Scientist: An exposed phenylalanine marks this site on the target, a phosphotransferase system EIIB component type 2/3 domain-containing protein from Erysipelotrichales.

The target sequence is: MKKVIVACGNGVATSQTVAFRINRMLEKENITNVRVEAVNLRSLQRELHGALAYIDITNSHMDYGIPTVNGLAFLSGEHKEEAFQELIKIIKNR

The starting minibinder, 92 residues long, is: NPSNLDVEILKADLKSLLEDPDNDPKTFAEFFAKLFVTVLEQHKDDPKLRNEIIDVYLEVAREMKEVYGRRGNPEDAKRAQEIIEFVESKKQ

Backbone model:
Amino acid sequence: MKKVIVACGNGVATSQTVAFRINRMLEKENITNVRVEAVNLRSLQRELHGALAYIDITNSHMDYGIPTVNGLAFLSGEHKEEAFQELIKIIKNR
Amino acid sequence: NPSNLDVEILKADLKSLLEDPDNDPKTFAEFFAKLFVTVLEQHKDDPKLRNEIIDVYLEVAREMKEVYGRRGNPEDAKRAQEIIEFVESKKQ
Repeated sequence: MKKVIVACGNGVATSQTVAFRINRMLEKENITNVRVEAVNLRSLQRELHGALAYIDITNSHMDYGIPTVNGLAFLSGEHKEEAFQELIKIIKNR
Repeated sequence: NPSNLDVEILKADLKSLLEDPDNDPKTFAEFFAKLFVTVLEQHKDDPKLRNEIIDVYLEVAREMKEVYGRRGNPEDAKRAQEIIEFVESKKQ
């Protein structure tokens, strides 16, 4: 099982809803070897160990040394399919 | 600040997930109830925010019952009603 990490600083509620949505989109595409995990920012650096990608919902643009997807698109909905296809490319190019 | 919860953003997110026809009703309902407990506990020391969280979850749970009732699956609507009652029980 490969992991993708999303984090937020507001008690994990927003990151959990983003993780739920992306995991449903992965399931719809029959991608079962990848799971998005919501963590709090305090745990982020530890949880990024071995992670395939990071979903940024803080608009921080921090470079963690792994592929990063703009996660805000999953909240607004307007560009969520484009952001999802970016994630798919990362999953396939590993 | 990690304790800054925006309840209007949370409400919009939950409604968006509810309205997505690809989300299995049982799976979403279980996620919804688990997230409620988690968020309520994280903010137990802020009574005003705690009440706002309960109000958001009640509003969305009532909408969940309407949405799932229109789909005609009585188990999904019953589960939503049980969640409404659970959230109501947390009012002080």

How do they meet?

Colleague: That phenylalanine, target F20, lies against binder L17, N23, T27, F28 and F31, which come from the first two helices and the loop between them. All structures and outcomes here are computed, and no experiment supports them.

Scientist: Do the binder substitutions L10->H and T27->S bring about stronger binding than the start?

Colleague: Yes, stronger binding is predicted. In helix 1, H10 only grazes target A13, as the leucine does. In helix 2, T27 rests against target F20, while the smaller S27 just brushes F20 and R24. These contacts don't explain the gain. Both substitutions enter the baseline, the best design so far, on which each trial builds.

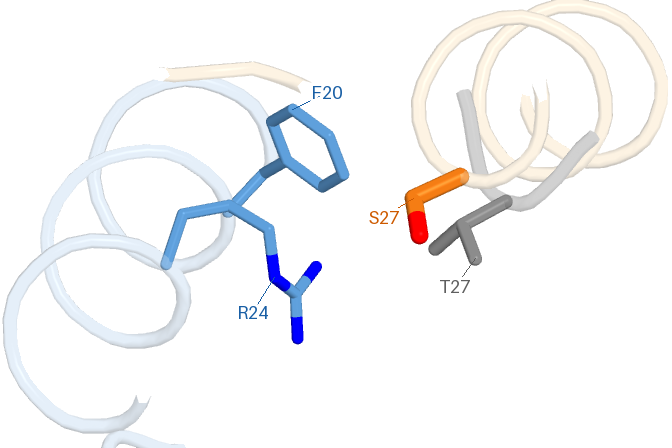
T27->S, with the old side chain gray, the new one orange, and target F20 and R24 blue. Each close-up shows one of several predicted models, with close polar atoms joined by dashes; the text goes by what most predictions agree on, which may be fewer bonds.

Scientist: Would S16->F with F31->I be a gain or a loss for binding?

Colleague: A large predicted loss, with no reliable placement of the binder. In the baseline, S16 in helix 1 hydrogen-bonds to target R21, and F31 in helix 2 covers target Q16, T17 and F20. Phenylalanine lacks serine's hydroxyl and isoleucine lacks a broad ring, so either could be responsible.

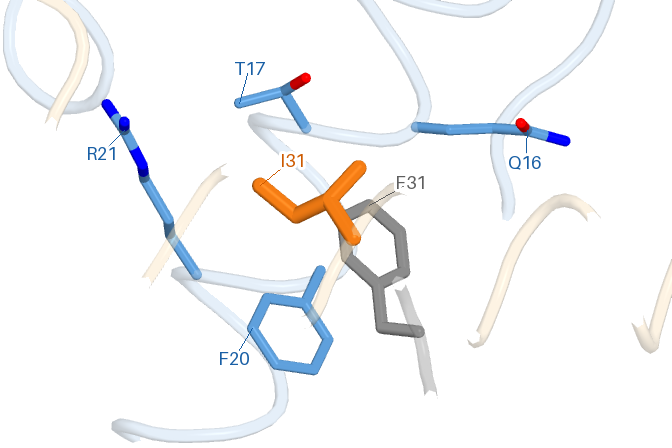
F31->I beside target Q16, T17, F20 and R21.

Scientist: Is the variant with L17->Y and N23->W a weaker or stronger partner?

Colleague: Much weaker, it appears from the prediction, which finds no convincing complex. Binder L17 in helix 1 normally nestles among target T17, F20 and R21, and the binder's loop residue N23 also meets F20. Bulky aromatics may overcrowd this patch.

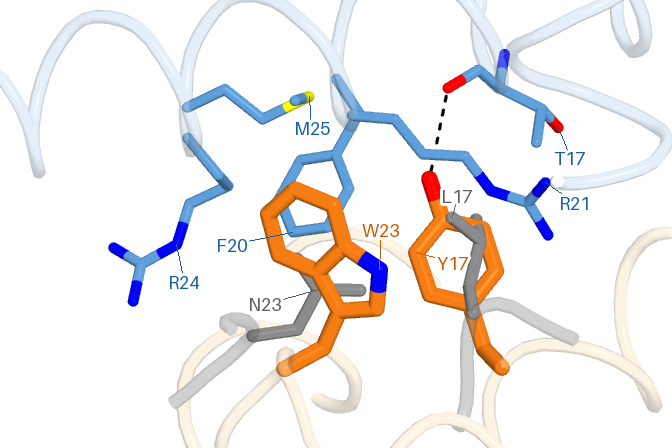
L17->Y and N23->W with target T17, F20, R21, R24 and M25.

Scientist: How would F28->L and E30->K change the binder's engagement?

Colleague: They weaken it in the model. Both lie in helix 2, where position 30 has no lasting target contact with either charge. L28 still meets target F20, though perhaps less snugly than one aromatic ring meets another.

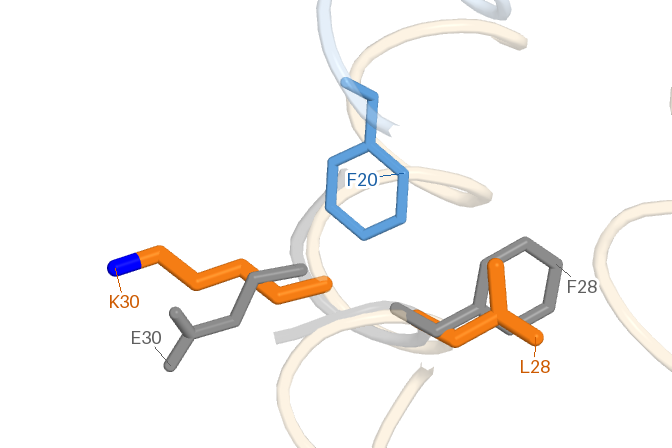
F28->L and E30->K with target F20.

Scientist: Would V7->P and E19->N tighten or loosen the grip?

Colleague: Tighten it, by prediction, and both join the baseline. Neither helix 1 position holds a steady target contact before or after, but binder P2 now settles against target G9. Proline restricts the backbone and might reposition the binder's N-terminus, although this trial cannot separate the substitutions.

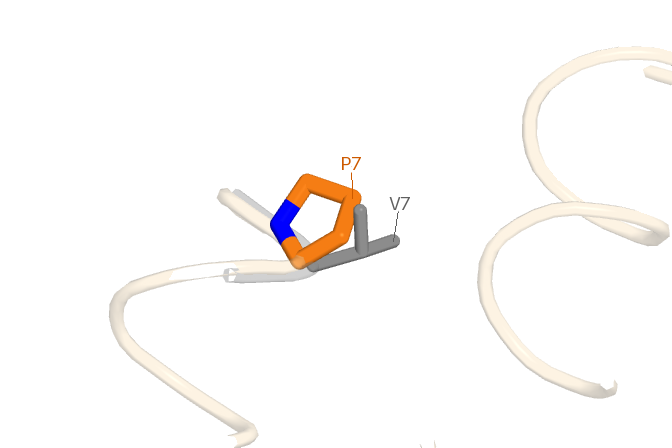
V7->P, with no target residue near enough to draw.

Scientist: Do P2->N and F28->L give stronger binding than this new baseline?

Colleague: No, predicted binding weakens. Binder position 2 trades its packing against target G9 for a glancing touch on target N40. L28 again reaches target F20 without an aromatic ring. Either change could cost useful packing.

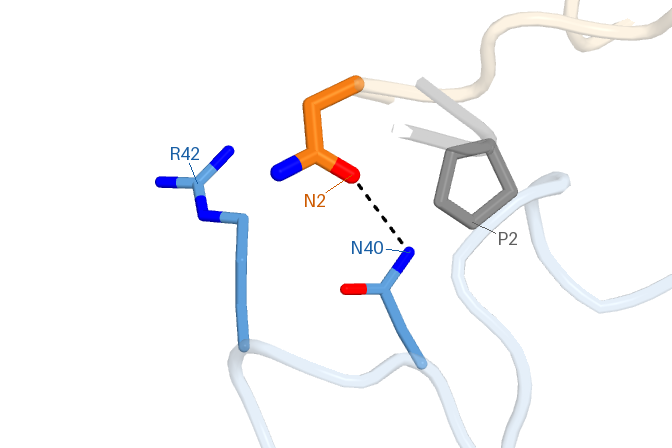
P2->N near target N40 and R42, with the old binder laid onto the new pose.

Scientist: Would S16->Y with F31->Q be a gain or a loss?

Colleague: A heavy loss in the prediction, leaving the binding geometry uncertain. Baseline S16 now hydrogen-bonds to both target R21 and the backbone of target S76, a spacing tyrosine probably cannot match. Glutamine also puts a flexible polar group where binder F31 covers the target helix.

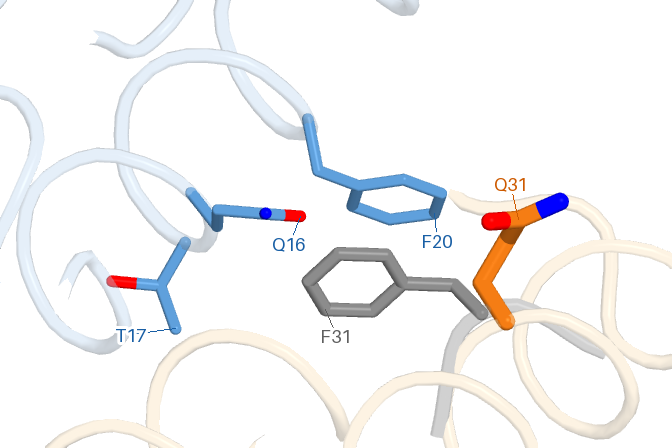
F31->Q laid onto the earlier design's pose, with target Q16, T17 and F20.

Scientist: Do D22->W and F31->I make a weaker or stronger partner?

Colleague: A far weaker one is expected, and no trustworthy arrangement emerges. In the binder's loop, D22 forms salt bridges with target K28 and K80, despite the like charge of target E81 nearby. Tryptophan cannot make those bridges, and the ring at binder position 31 disappears too, so the cause is ambiguous.

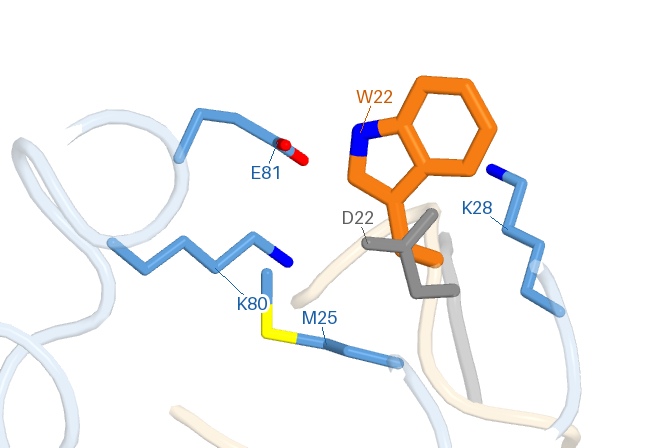
D22->W laid onto the earlier design's pose, with target M25, K28, K80 and E81.

Scientist: How would L17->D alone change engagement?

Colleague: It greatly weakens modelled engagement. Binder D17 still meets target F20 and gains a salt bridge to target R21, but loses leucine's packing against target T17. The binder shifts: its L35 reaches target A13, its P2 leaves target G9, and its S16 loses the hydrogen bonds to target R21 and S76. A new salt bridge apparently cannot repay the disruption of this hydrophobic seat.

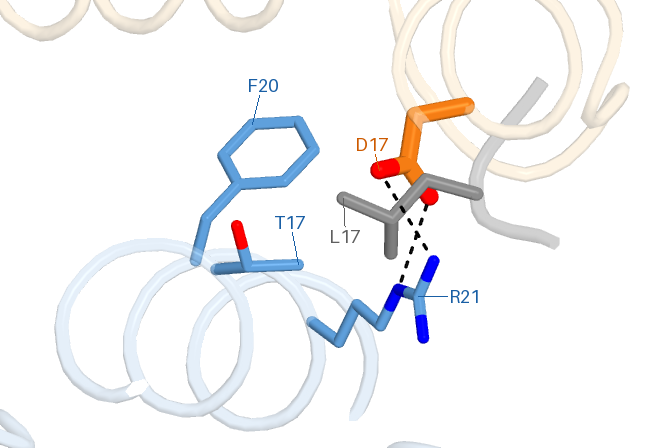
L17->D among target T17, F20 and R21.

Scientist: Would H10->S and S16->N tighten or loosen the grip?

Colleague: Loosen it, the model suggests. Binder S10 gives up histidine's faint contact with target A13 and T17, while N16 keeps the hydrogen bonds to target R21 and S76. The pose moves, bringing binder L35 onto target A13 and taking P2 off target G9. Keeping those bonds with a longer side chain may force the movement, but either substitution could matter.

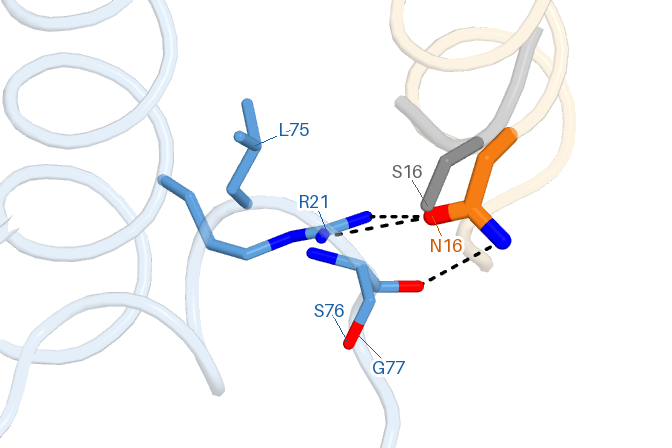
S16->N with target R21, L75, S76 and G77.

Scientist: Does F28->L by itself bring about stronger binding?

Colleague: No, computed binding weakens. Leucine stays against target F20, while binder P2 loses target G9. With the substitution isolated, the ring seems to provide a fit that a smaller hydrophobic group lacks. That could also account for the earlier trials containing F28->L.

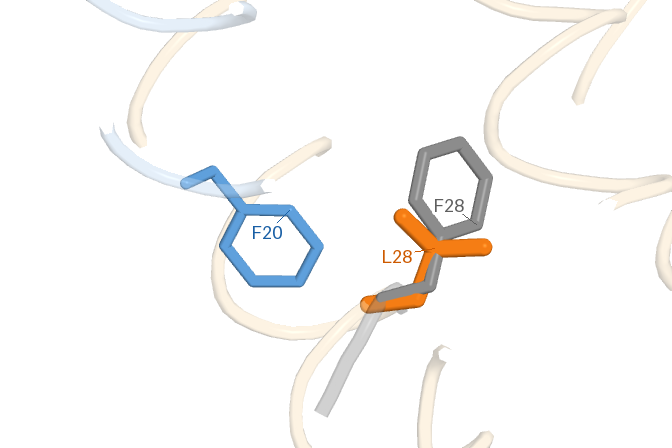
F28->L beside target F20.

Scientist: Would S16->Q with S27->L be a gain or a loss?

Colleague: A large computed loss, with the binder's position unresolved. Baseline S27 now sits against target F20, and S16 links target R21 and S76. Both replacements need more room, so crowding at either site is plausible.

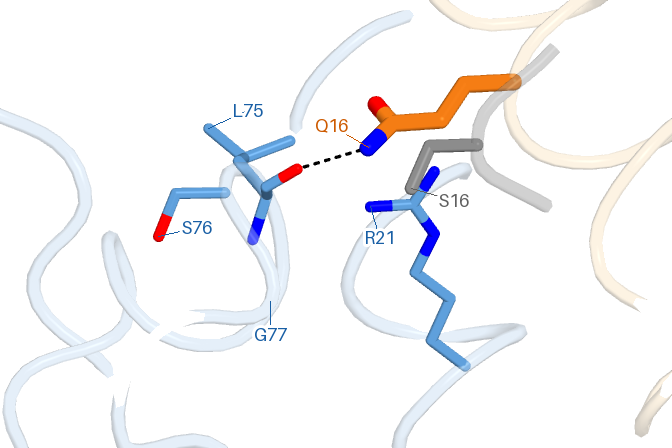
S16->Q with target R21, L75, S76 and G77.

Scientist: Is the variant with P2->S and F31->I a weaker or stronger partner?

Colleague: Much weaker by prediction, with no dependable structure to inspect. It removes both the proline that meets target G9 and the ring spanning target Q16, T17 and F20, so their effects are entangled.

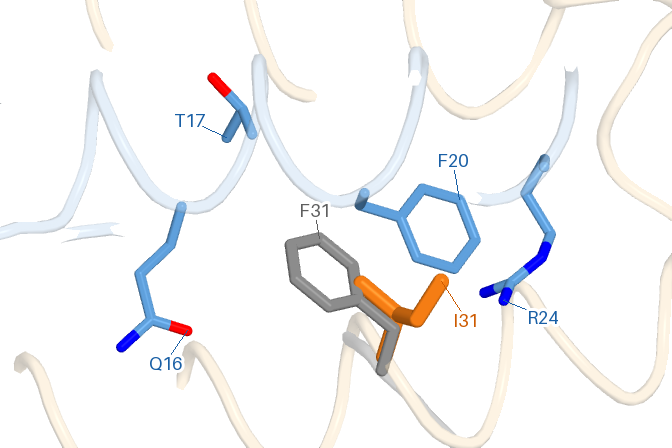
F31->I laid onto the earlier design's pose, with target Q16, T17, F20 and R24.

Scientist: How would F31->I on its own change engagement?

Colleague: It sharply weakens predicted engagement, and again no credible complex forms. Isoleucine is hydrophobic, but it is shorter and branches near the backbone, so it probably cannot span target Q16, T17 and F20 as a flat ring does. This substitution suffices for a large loss, so the trials pairing it with others say little about those partners.

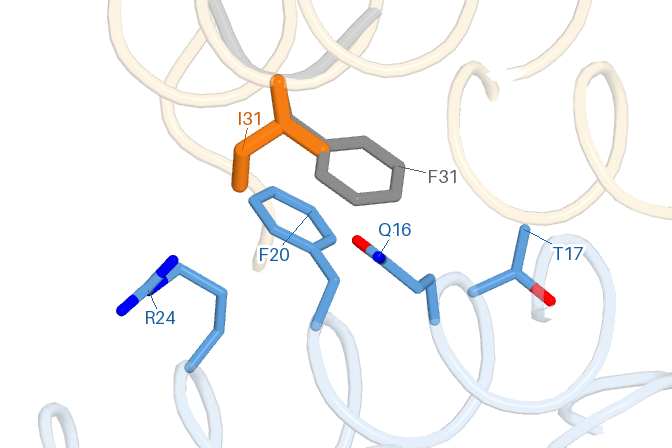
F31->I near target Q16, T17, F20 and R24, overlaid on the earlier design's pose.

Scientist: Would S16->D and Y57->F tighten or loosen the grip?

Colleague: Loosen it greatly, according to the model, which cannot place the binder reliably. Aspartate might seem suited to target R21, but unlike serine it cannot donate a hydrogen bond, which may matter at the backbone of target S76. Binder Y57, in helix 3, has no persistent target contact, though an effect on the fold remains possible.

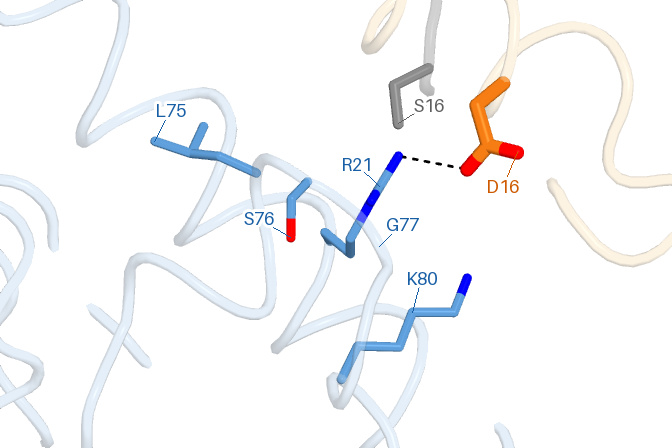
S16->D with target R21, L75, S76, G77 and K80.

Scientist: Does D13->E bring about stronger binding than the baseline?

Colleague: Yes, much stronger binding is predicted, and the substitution is kept. Baseline D13, in helix 1, only skims target T17 and L75, whereas E13 hydrogen-bonds to target T14 and lies against it. The charge is unchanged, so the extra methylene's reach is the likely benefit. The gain comes even though binder P2 loses target G9.

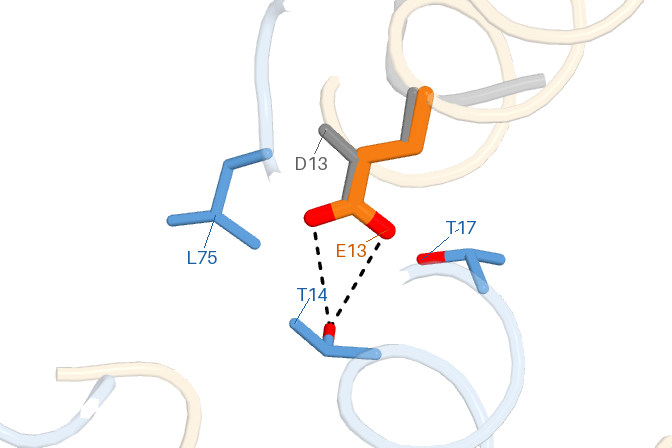
D13->E with target T14, T17 and L75.

Scientist: Which design ranks best overall?

Colleague: The one carrying V7->P, L10->H, D13->E, E19->N and T27->S. It ranks far above the start, with a confidently predicted interface.

Its sequence is: NPSNLDPEIHKAELKSLLNDPDNDPKSFAEFFAKLFVTVLEQHKDDPKLRNEIIDVYLEVAREMKEVYGRRGNPEDAKRAQEIIEFVESKKQ

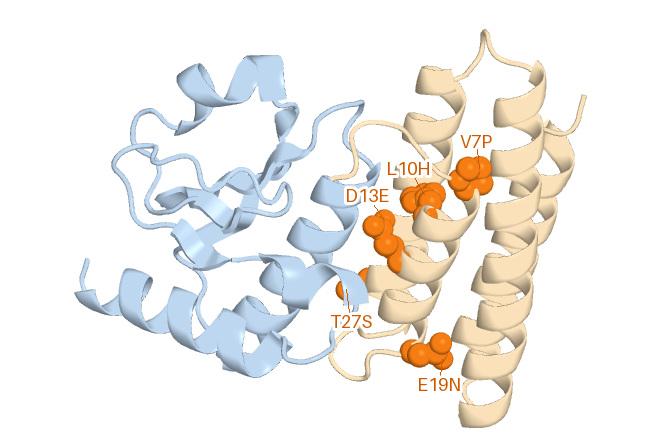
The final complex, with the target pale blue, the binder pale orange, and side chains that differ from the start as orange spheres.

Scientist: What does this target want from a binder?

Colleague: The predictions favor a hydrophobic cluster around target F20, with leucine at binder position 17 and phenylalanines at 28 and 31, each supported by an isolated substitution. Binder N23 and S27 border that cluster, and L35 rests against target Q16.

Around it, they favor polar groups of suitable length. Glutamate at binder position 13 reaches target T14, and a small serine at 16 links target R21 and the S76 backbone, although every replacement of that serine comes with another substitution. The binder's acidic loop complements a basic patch, with D20 pairing with target R21 and K80, and D22 with target K28 and K80.

They argue against aspartate at binder position 17 and against trading the rings at 28 and 31 for smaller side chains. More tentatively, they discourage enlarging S16, removing the charge at D22, or adding bulk around target F20.